# Fitting a nanobody to the helical face of an HPt domain

The surface covered by this nanobody was almost entirely helical, with aromatic and aliphatic side chains lying among acidic and polar ones. It belonged to an HPt domain-containing protein from the Bacteroidota/Chlorobiota group.

Target sequence: MKIPDDPFVQELLPEFIDTWMDDLQNNMPKYLESKNSTELYRLAHTLKGSCLQFGLDEIAAKGIELMEYAKNEEWSKANEIANSLLGLFKNAKDFLIEKGLYEIE

Starting nanobody sequence: QVQLQESGGGLVQAGGSLRLSCAASGYSVSSLSMGWYRQAPGKEREFVAAIYRSGSTNYADSVKGRFTISRDNAKNTVYLQMNSLKPEDTAVYYCAAYSKELGRILYWGQGTQVTVSS

Numbering is sequential along each chain and follows no antibody scheme. Every structure and binding effect described here was predicted by computation, not measured.

At the start, binder Ser33, Tyr37, Phe47, Ala50 and Tyr52 gathered around target Phe8, while the binder's CDR3 loop reached across to target Trp20 and Gln53. Each round edited the parent sequence, meaning the best design so far, and was compared with it.

## Round 1: G35N and Y52R

Binder Gly35 in CDR1 grazed target Phe8. Binder Tyr52 in CDR2 lay against target Phe8 and Glu11 and hydrogen-bonded to the Pro7 backbone.

The variant ranked far worse and was dropped. No reliable complex emerged, so the cause was uncertain, although polar groups may have suited the surroundings of the target's phenyl ring poorly.

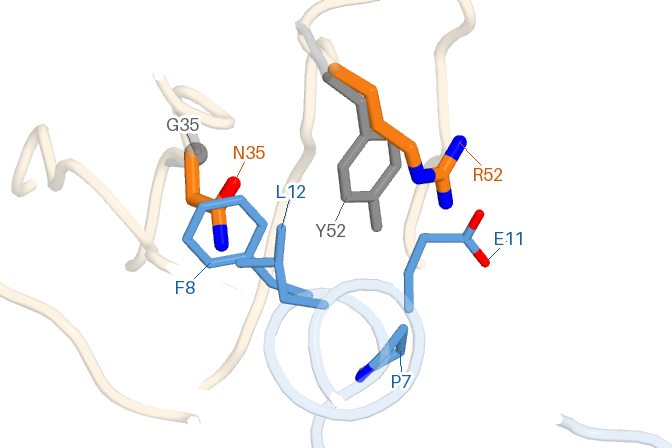
G35N and Y52R are overlaid on the parent pose, with old side chains gray, new ones orange and target Pro7, Phe8, Glu11 and Leu12 blue. Throughout, dashed lines are the polar contacts of just the one model drawn; some don't hold up in repeat predictions, and the text doesn't count them.

## Round 2: G35W and A96K

Binder Gly35 and Ala96, the latter in CDR3, both sat at the fringe of target Phe8. Enlarging them brought a large predicted loss, and the parent sequence stood.

Binder Trp35 hydrogen-bonded to target Asp6 and met Phe8 and Leu12, and other contacts formed elsewhere. However, binder Tyr37 lost its hold on target Asp6 and Phe8, suggesting that the added bulk displaced a better arrangement.

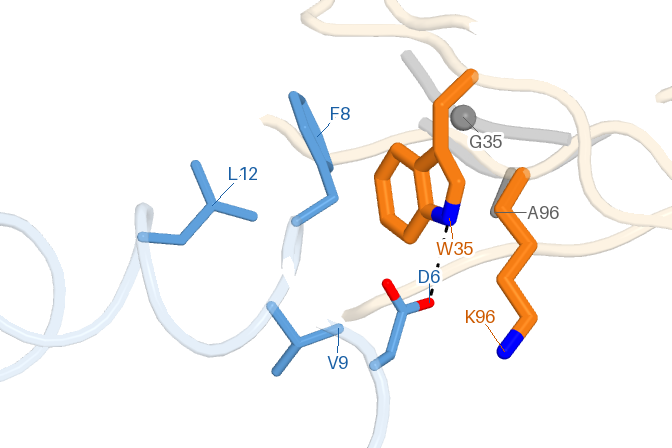
G35W and A96K appear beside target Asp6, Phe8, Val9 and Leu12.

## Round 3: G35L and Y98R

Leucine replaced binder Gly35 beside target Phe8, and arginine replaced Tyr98, a CDR3 residue resting on target Leu12, Phe16 and Phe54.

The pair underperformed badly in silico and was discarded. It could not be placed with confidence, possibly because a charge now faced a hydrophobic patch or because leucine crowded target Phe8.

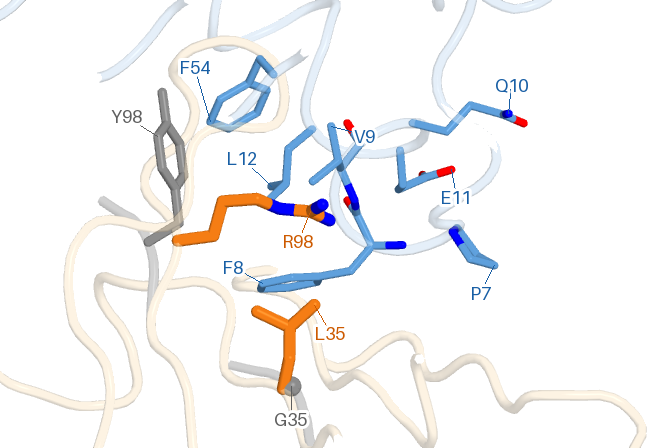
G35L and Y98R are overlaid on the parent pose near target Phe8, Leu12 and Phe54.

## Round 4: G35H and A50L

Binder Ala50 in CDR2 pressed against target Phe8, which binder Gly35 only skimmed. These edits were predicted to be very harmful and were not kept. The pose was uncertain, but two larger side chains plausibly left too little room for the target's ring.

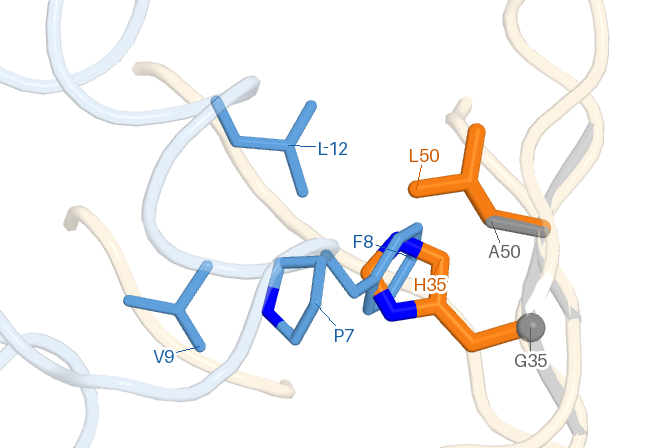
G35H and A50L are overlaid on the parent pose near target Pro7, Phe8, Val9 and Leu12.

## Round 5: S33G and Y52E

Binder Ser33 in CDR1 touched target Phe8, and binder Tyr52 spanned target Pro7, Phe8 and Glu11.

A large predicted loss left the parent sequence unchanged. No dependable pose was found. Glutamate may have been repelled by target Glu11, and both edits could have reduced the cover over Phe8.

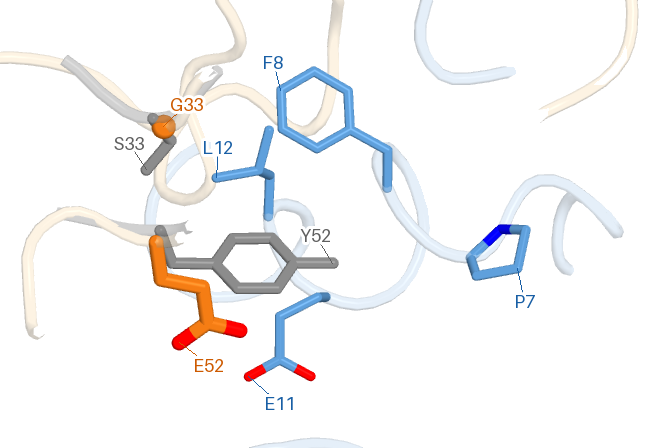
S33G and Y52E are overlaid on the parent pose near target Pro7, Phe8 and Glu11.

## Round 6: M34V and I105M

Binder Met34 in CDR1 made only glancing contact with target Phe8, while Ile105 in CDR3 rested on target Ser50.

This design ranked better and became the parent sequence. Binder Val34 stayed marginal, but Met105 reached target Gly49 and Gln53 as well as Ser50. Flexible, unbranched methionine may have followed the helix more closely, though neither edit was tested alone.

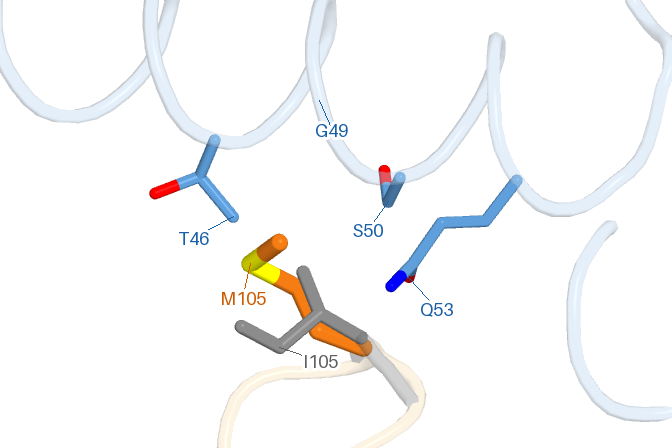
I105M is shown with target Thr46, Gly49, Ser50 and Gln53.

## Round 7: A50K and Y98R

Binder Ala50 adjoined target Phe8, and binder Tyr98 now contacted target Leu12, Glu15, Phe16 and Phe54.

The edits ranked far worse and were set aside, with no trustworthy pose to inspect. Despite the target's nearby acids, both positions faced mostly nonpolar groups, where burying a positive charge was probably costly.

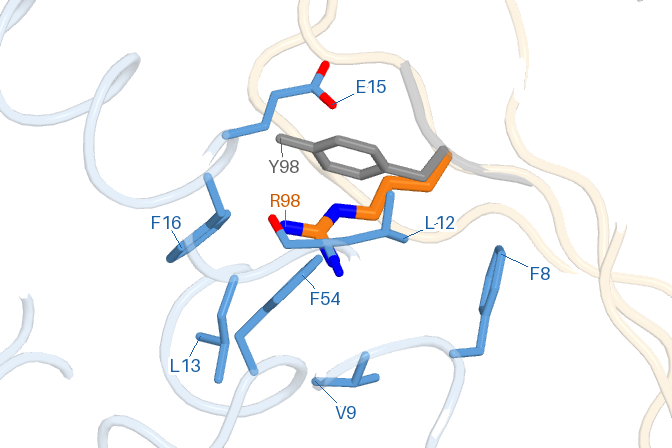
Y98R is overlaid on the parent pose near target Leu12, Glu15, Phe16 and Phe54.

## Round 8: S31R and L106I

Binder Ser31 in CDR1 had no lasting target contact. Leu106 in CDR3 touched target Phe8, Gln53 and Phe54, and its backbone hydrogen-bonded to Gln53.

The result was a predicted gain, and both edits were carried forward. Binder Ile106 kept those interactions except with target Phe8, binder Arg31 found no steady partner, and binder Arg53 lost a salt bridge to target Glu15. The contacts did not explain the improvement.

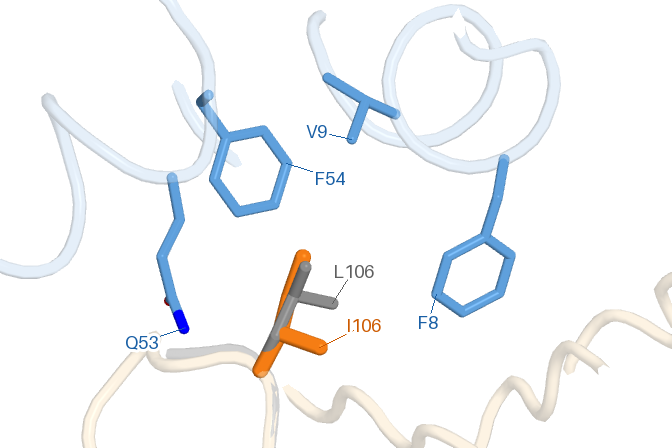
L106I appears with target Phe8, Val9, Gln53 and Phe54.

## Round 9: S99N and R104L

In the binder's CDR3, Ser99 made no persistent contact, whereas Arg104 lay on target Thr19 and Trp20 and formed a salt bridge with Asp23.

The variant outperformed the parent sequence in silico and replaced it. Binder Leu104 met target Phe16, Thr19 and Trp20, while binder Asn99 remained unengaged. Binder Arg53 regained its salt bridge, although Tyr52 and Tyr98 lost contact with target Leu12 and Phe16, respectively. Nonpolar packing at binder position 104 may have been worth more than the ion pair it replaced.

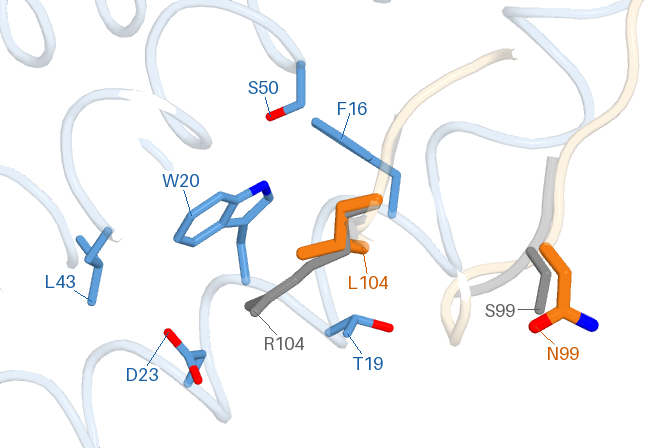
S99N and R104L are shown near target Phe16, Thr19, Trp20 and Asp23.

## Round 10: Y52E and I106L

Binder Tyr52 still engaged target Pro7, Phe8 and Glu11, and binder Ile106 lay against target Gln53 and Phe54.

The pair was predicted to be strongly harmful and was rejected. Binder Leu106 preserved that position's contacts, but Glu52 retained only target Glu11, and binder Leu104 slipped off target Phe16. Trading an aromatic ring for an acid beside another acid seemed the likelier cause.

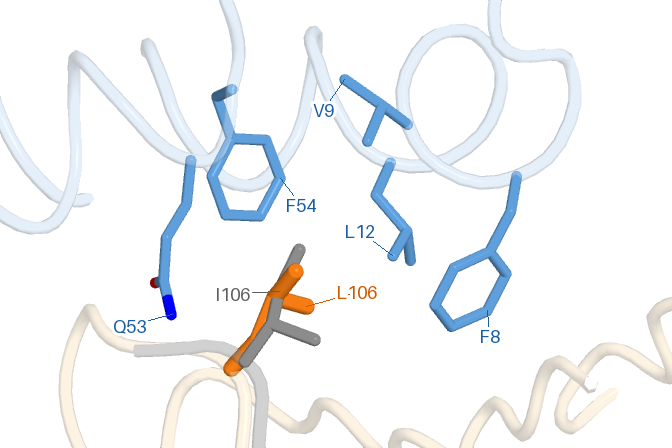
I106L is drawn with target Phe8, Leu12, Gln53 and Phe54.

## Round 11: A96M and L104F

Binder Ala96 brushed target Phe8, while binder Leu104 covered target Phe16, Thr19 and Trp20.

The design ranked far worse and went no further. Binder Met96 pressed on target Phe8, but binder Phe104 had no stable contact, Met105 left target Gly49, and binder Ile106 lost its backbone hydrogen bond. Either larger residue could have shifted CDR3.

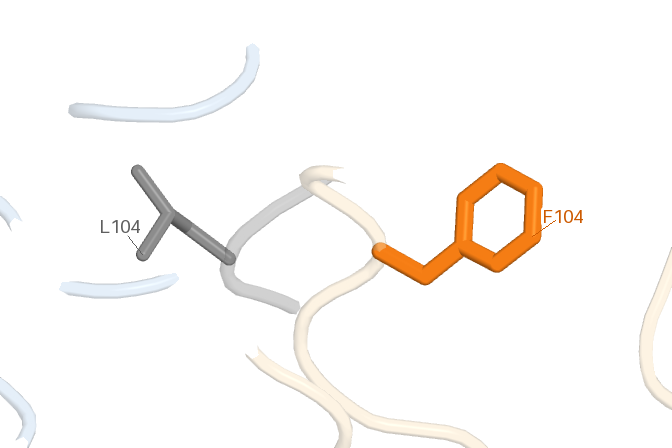
L104F is shown with the old binder laid onto the new pose and no target residue near enough to draw.

## Round 12: V34S and G35H

Binder Val34 and Gly35 both scarcely reached target Phe8. Their replacement underperformed severely in silico, so the parent sequence remained. No convincing pose resulted. Histidine may have crowded the interface, or serine may have weakened the nanobody core, toward which position 34 usually points.

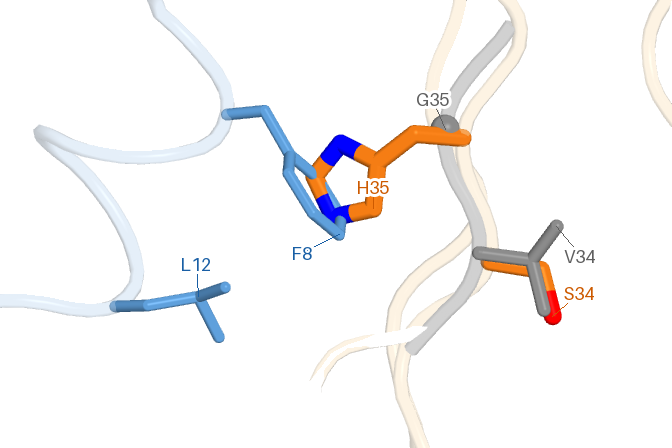
V34S and G35H are overlaid on the parent pose near target Phe8 and Leu12.

## Round 13: G35S and Y98G

Binder Gly35 bordered target Phe8, and binder Tyr98 sat on target Leu12 and Phe54. The predicted loss was large, and neither edit was retained.

Binder Ser35 made closer contact with target Phe8, but binder Gly98 only grazed the surface, and Met105 lost target Gly49. Removing the tyrosine ring probably left a gap over the hydrophobic patch.

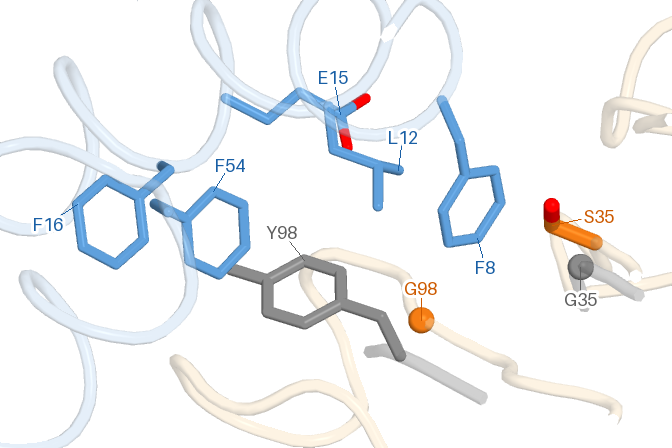
G35S and Y98G appear with target Phe8, Leu12 and Phe54.

## Round 14: A96G and Y98F

These edits removed a methyl group from binder Ala96, near target Phe8, and a hydroxyl from binder Tyr98, on target Leu12 and Phe54.

The variant ranked worse and was dropped. Binder Phe98 kept both partners and added target Glu15, which binder Lys100 released, while Gly96 stayed peripheral. Such similar contacts offered no clear explanation.

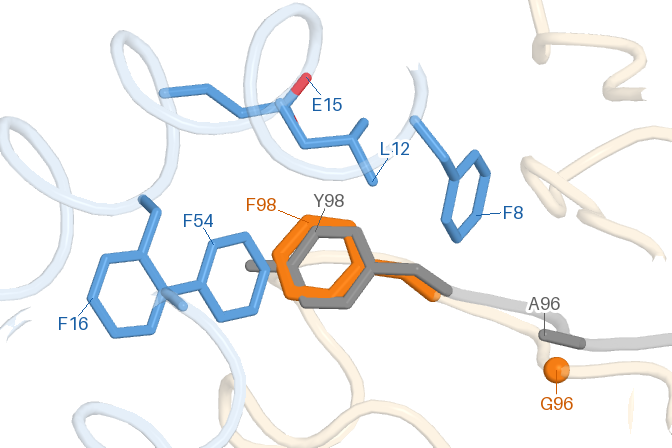
A96G and Y98F are drawn beside target Phe8, Leu12, Glu15 and Phe54.

## Round 15: Y52L and M105F

Binder Tyr52 hydrogen-bonded to the backbone of target Pro7 and touched Phe8 and Glu11. Binder Met105 covered target Gly49 and Ser50.

Together the edits were predicted to be harmless but no better, and the parent sequence stayed. Binder Leu52 kept the packing without the hydrogen bond, and Phe105 added target Thr46. The bond may have been dispensable, unless one edit offset the other.

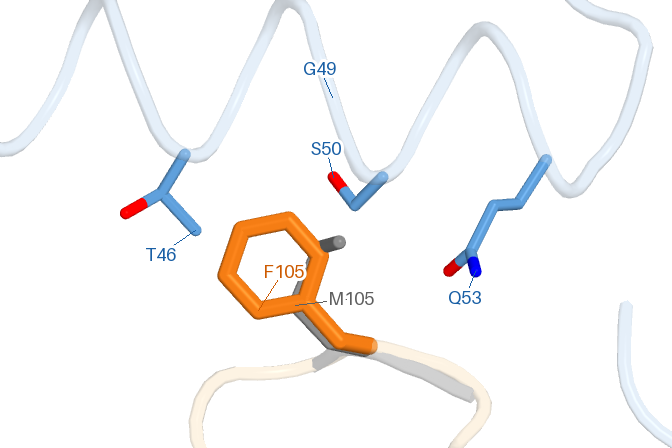
M105F is shown with target Thr46, Gly49, Ser50 and Gln53.

## Round 16: A50I and L104Q

Binder Ala50 abutted target Phe8, and binder Leu104 lay across target Phe16, Thr19 and Trp20.

A large predicted loss ruled the pair out, and its placement was unreliable. Branched isoleucine may have obstructed target Phe8, while polar glutamine may have matched the aromatic patch poorly.

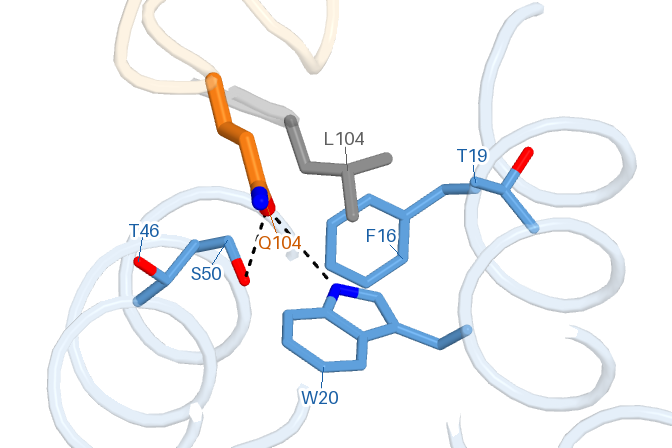
L104Q appears near target Phe16, Thr19 and Trp20.

## Round 17: R53E and L104F

Binder Arg53 in CDR2 formed a salt bridge with target Glu15, while binder Leu104 contacted target Phe16, Thr19 and Trp20.

The variant ranked about level and was not adopted. Binder Glu53 had no steady partner, and Phe104 met target Thr19, Trp20, Asp23 and Thr46. The salt bridge therefore looked nonessential. Because phenylalanine was tolerated here, A96M became the stronger suspect in round 11.

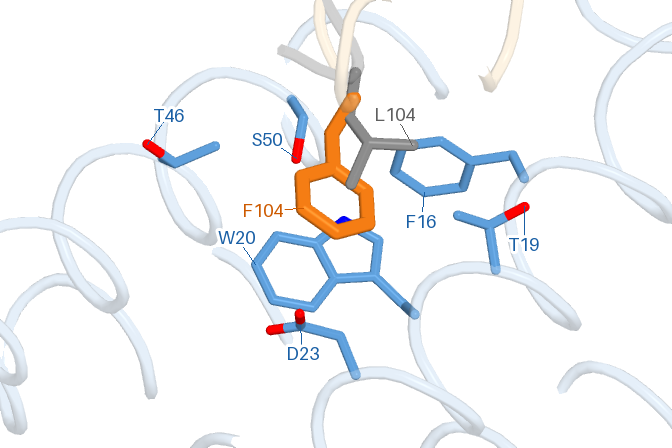
L104F is drawn with target Phe16, Thr19, Trp20, Asp23 and Thr46.

## Round 18: A96F and G103M

In the binder's CDR3, Ala96 and Gly103 lightly touched target Phe8 and Thr46, respectively. The design underperformed heavily in silico and was discarded.

Binder Phe96 gained no packing. Binder Met103 reached target Thr19 and Trp20, but binder Leu104 lost target Thr19, and binder Met105 left target Gly49 and Ser50. Despite gains elsewhere, the extra bulk apparently unseated part of the loop.

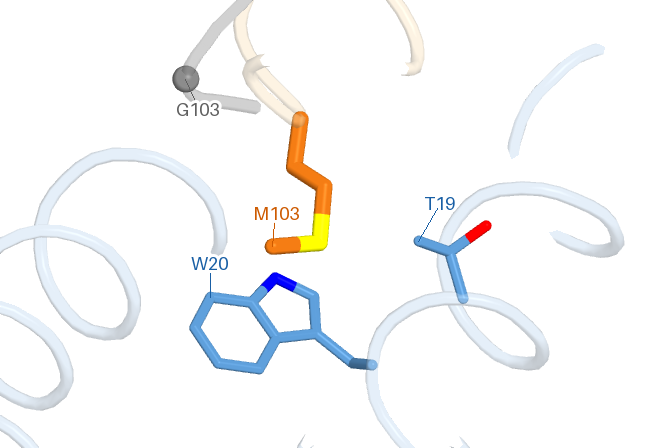
G103M is shown near target Thr19 and Trp20, with the old binder laid onto the new pose.

## The design with S31R, M34V, S99N, R104L, I105M and L106I

The best design was the one from round 9, which also carried the edits of rounds 6 and 8. It ranked far better than the start, and its interface was predicted with confidence.

Final sequence: QVQLQESGGGLVQAGGSLRLSCAASGYSVSRLSVGWYRQAPGKEREFVAAIYRSGSTNYADSVKGRFTISRDNAKNTVYLQMNSLKPEDTAVYYCAAYNKELGLMIYWGQGTQVTVSS

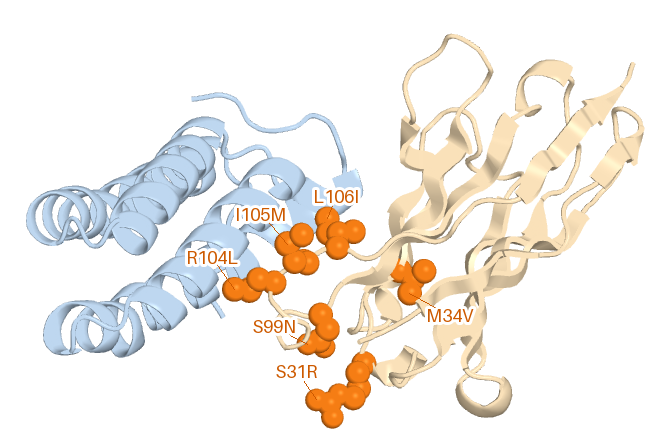
The whole final complex shows the target in pale blue and the binder in pale orange, with side chains that differ from the start as orange spheres.

## What this target wants from a binder

The predictions favored an uncrowded pocket for target Phe8, lined by binder Ser33, Tyr37, Phe47, Ala50 and Tyr52, with Tyr37 also hydrogen-bonding to target Asp6. The best designs kept binder Gly35, Ala50 and Ala96 small. Every variant that enlarged one ranked far worse, although each carried a second edit. Binder position 52 accepted tyrosine or leucine, and position 98 did best as tyrosine over target Leu12 and Phe54.

Further along CDR3, the predictions favored hydrophobic side chains. Binder Leu104 covered target Phe16, Thr19 and Trp20, and binder Met105 covered target Gly49 and Ser50, with phenylalanine tolerated at each in one pairing. Binder Ile106 lay against target Gln53 and Phe54 and kept a backbone hydrogen bond to Gln53.

The features to avoid, on these predictions, were added bulk around target Phe8, charge at binder positions 50, 52 and 98, and loss of the ring at 98. Well-fitted nonpolar contact appeared to matter more than salt bridges to the target's acids.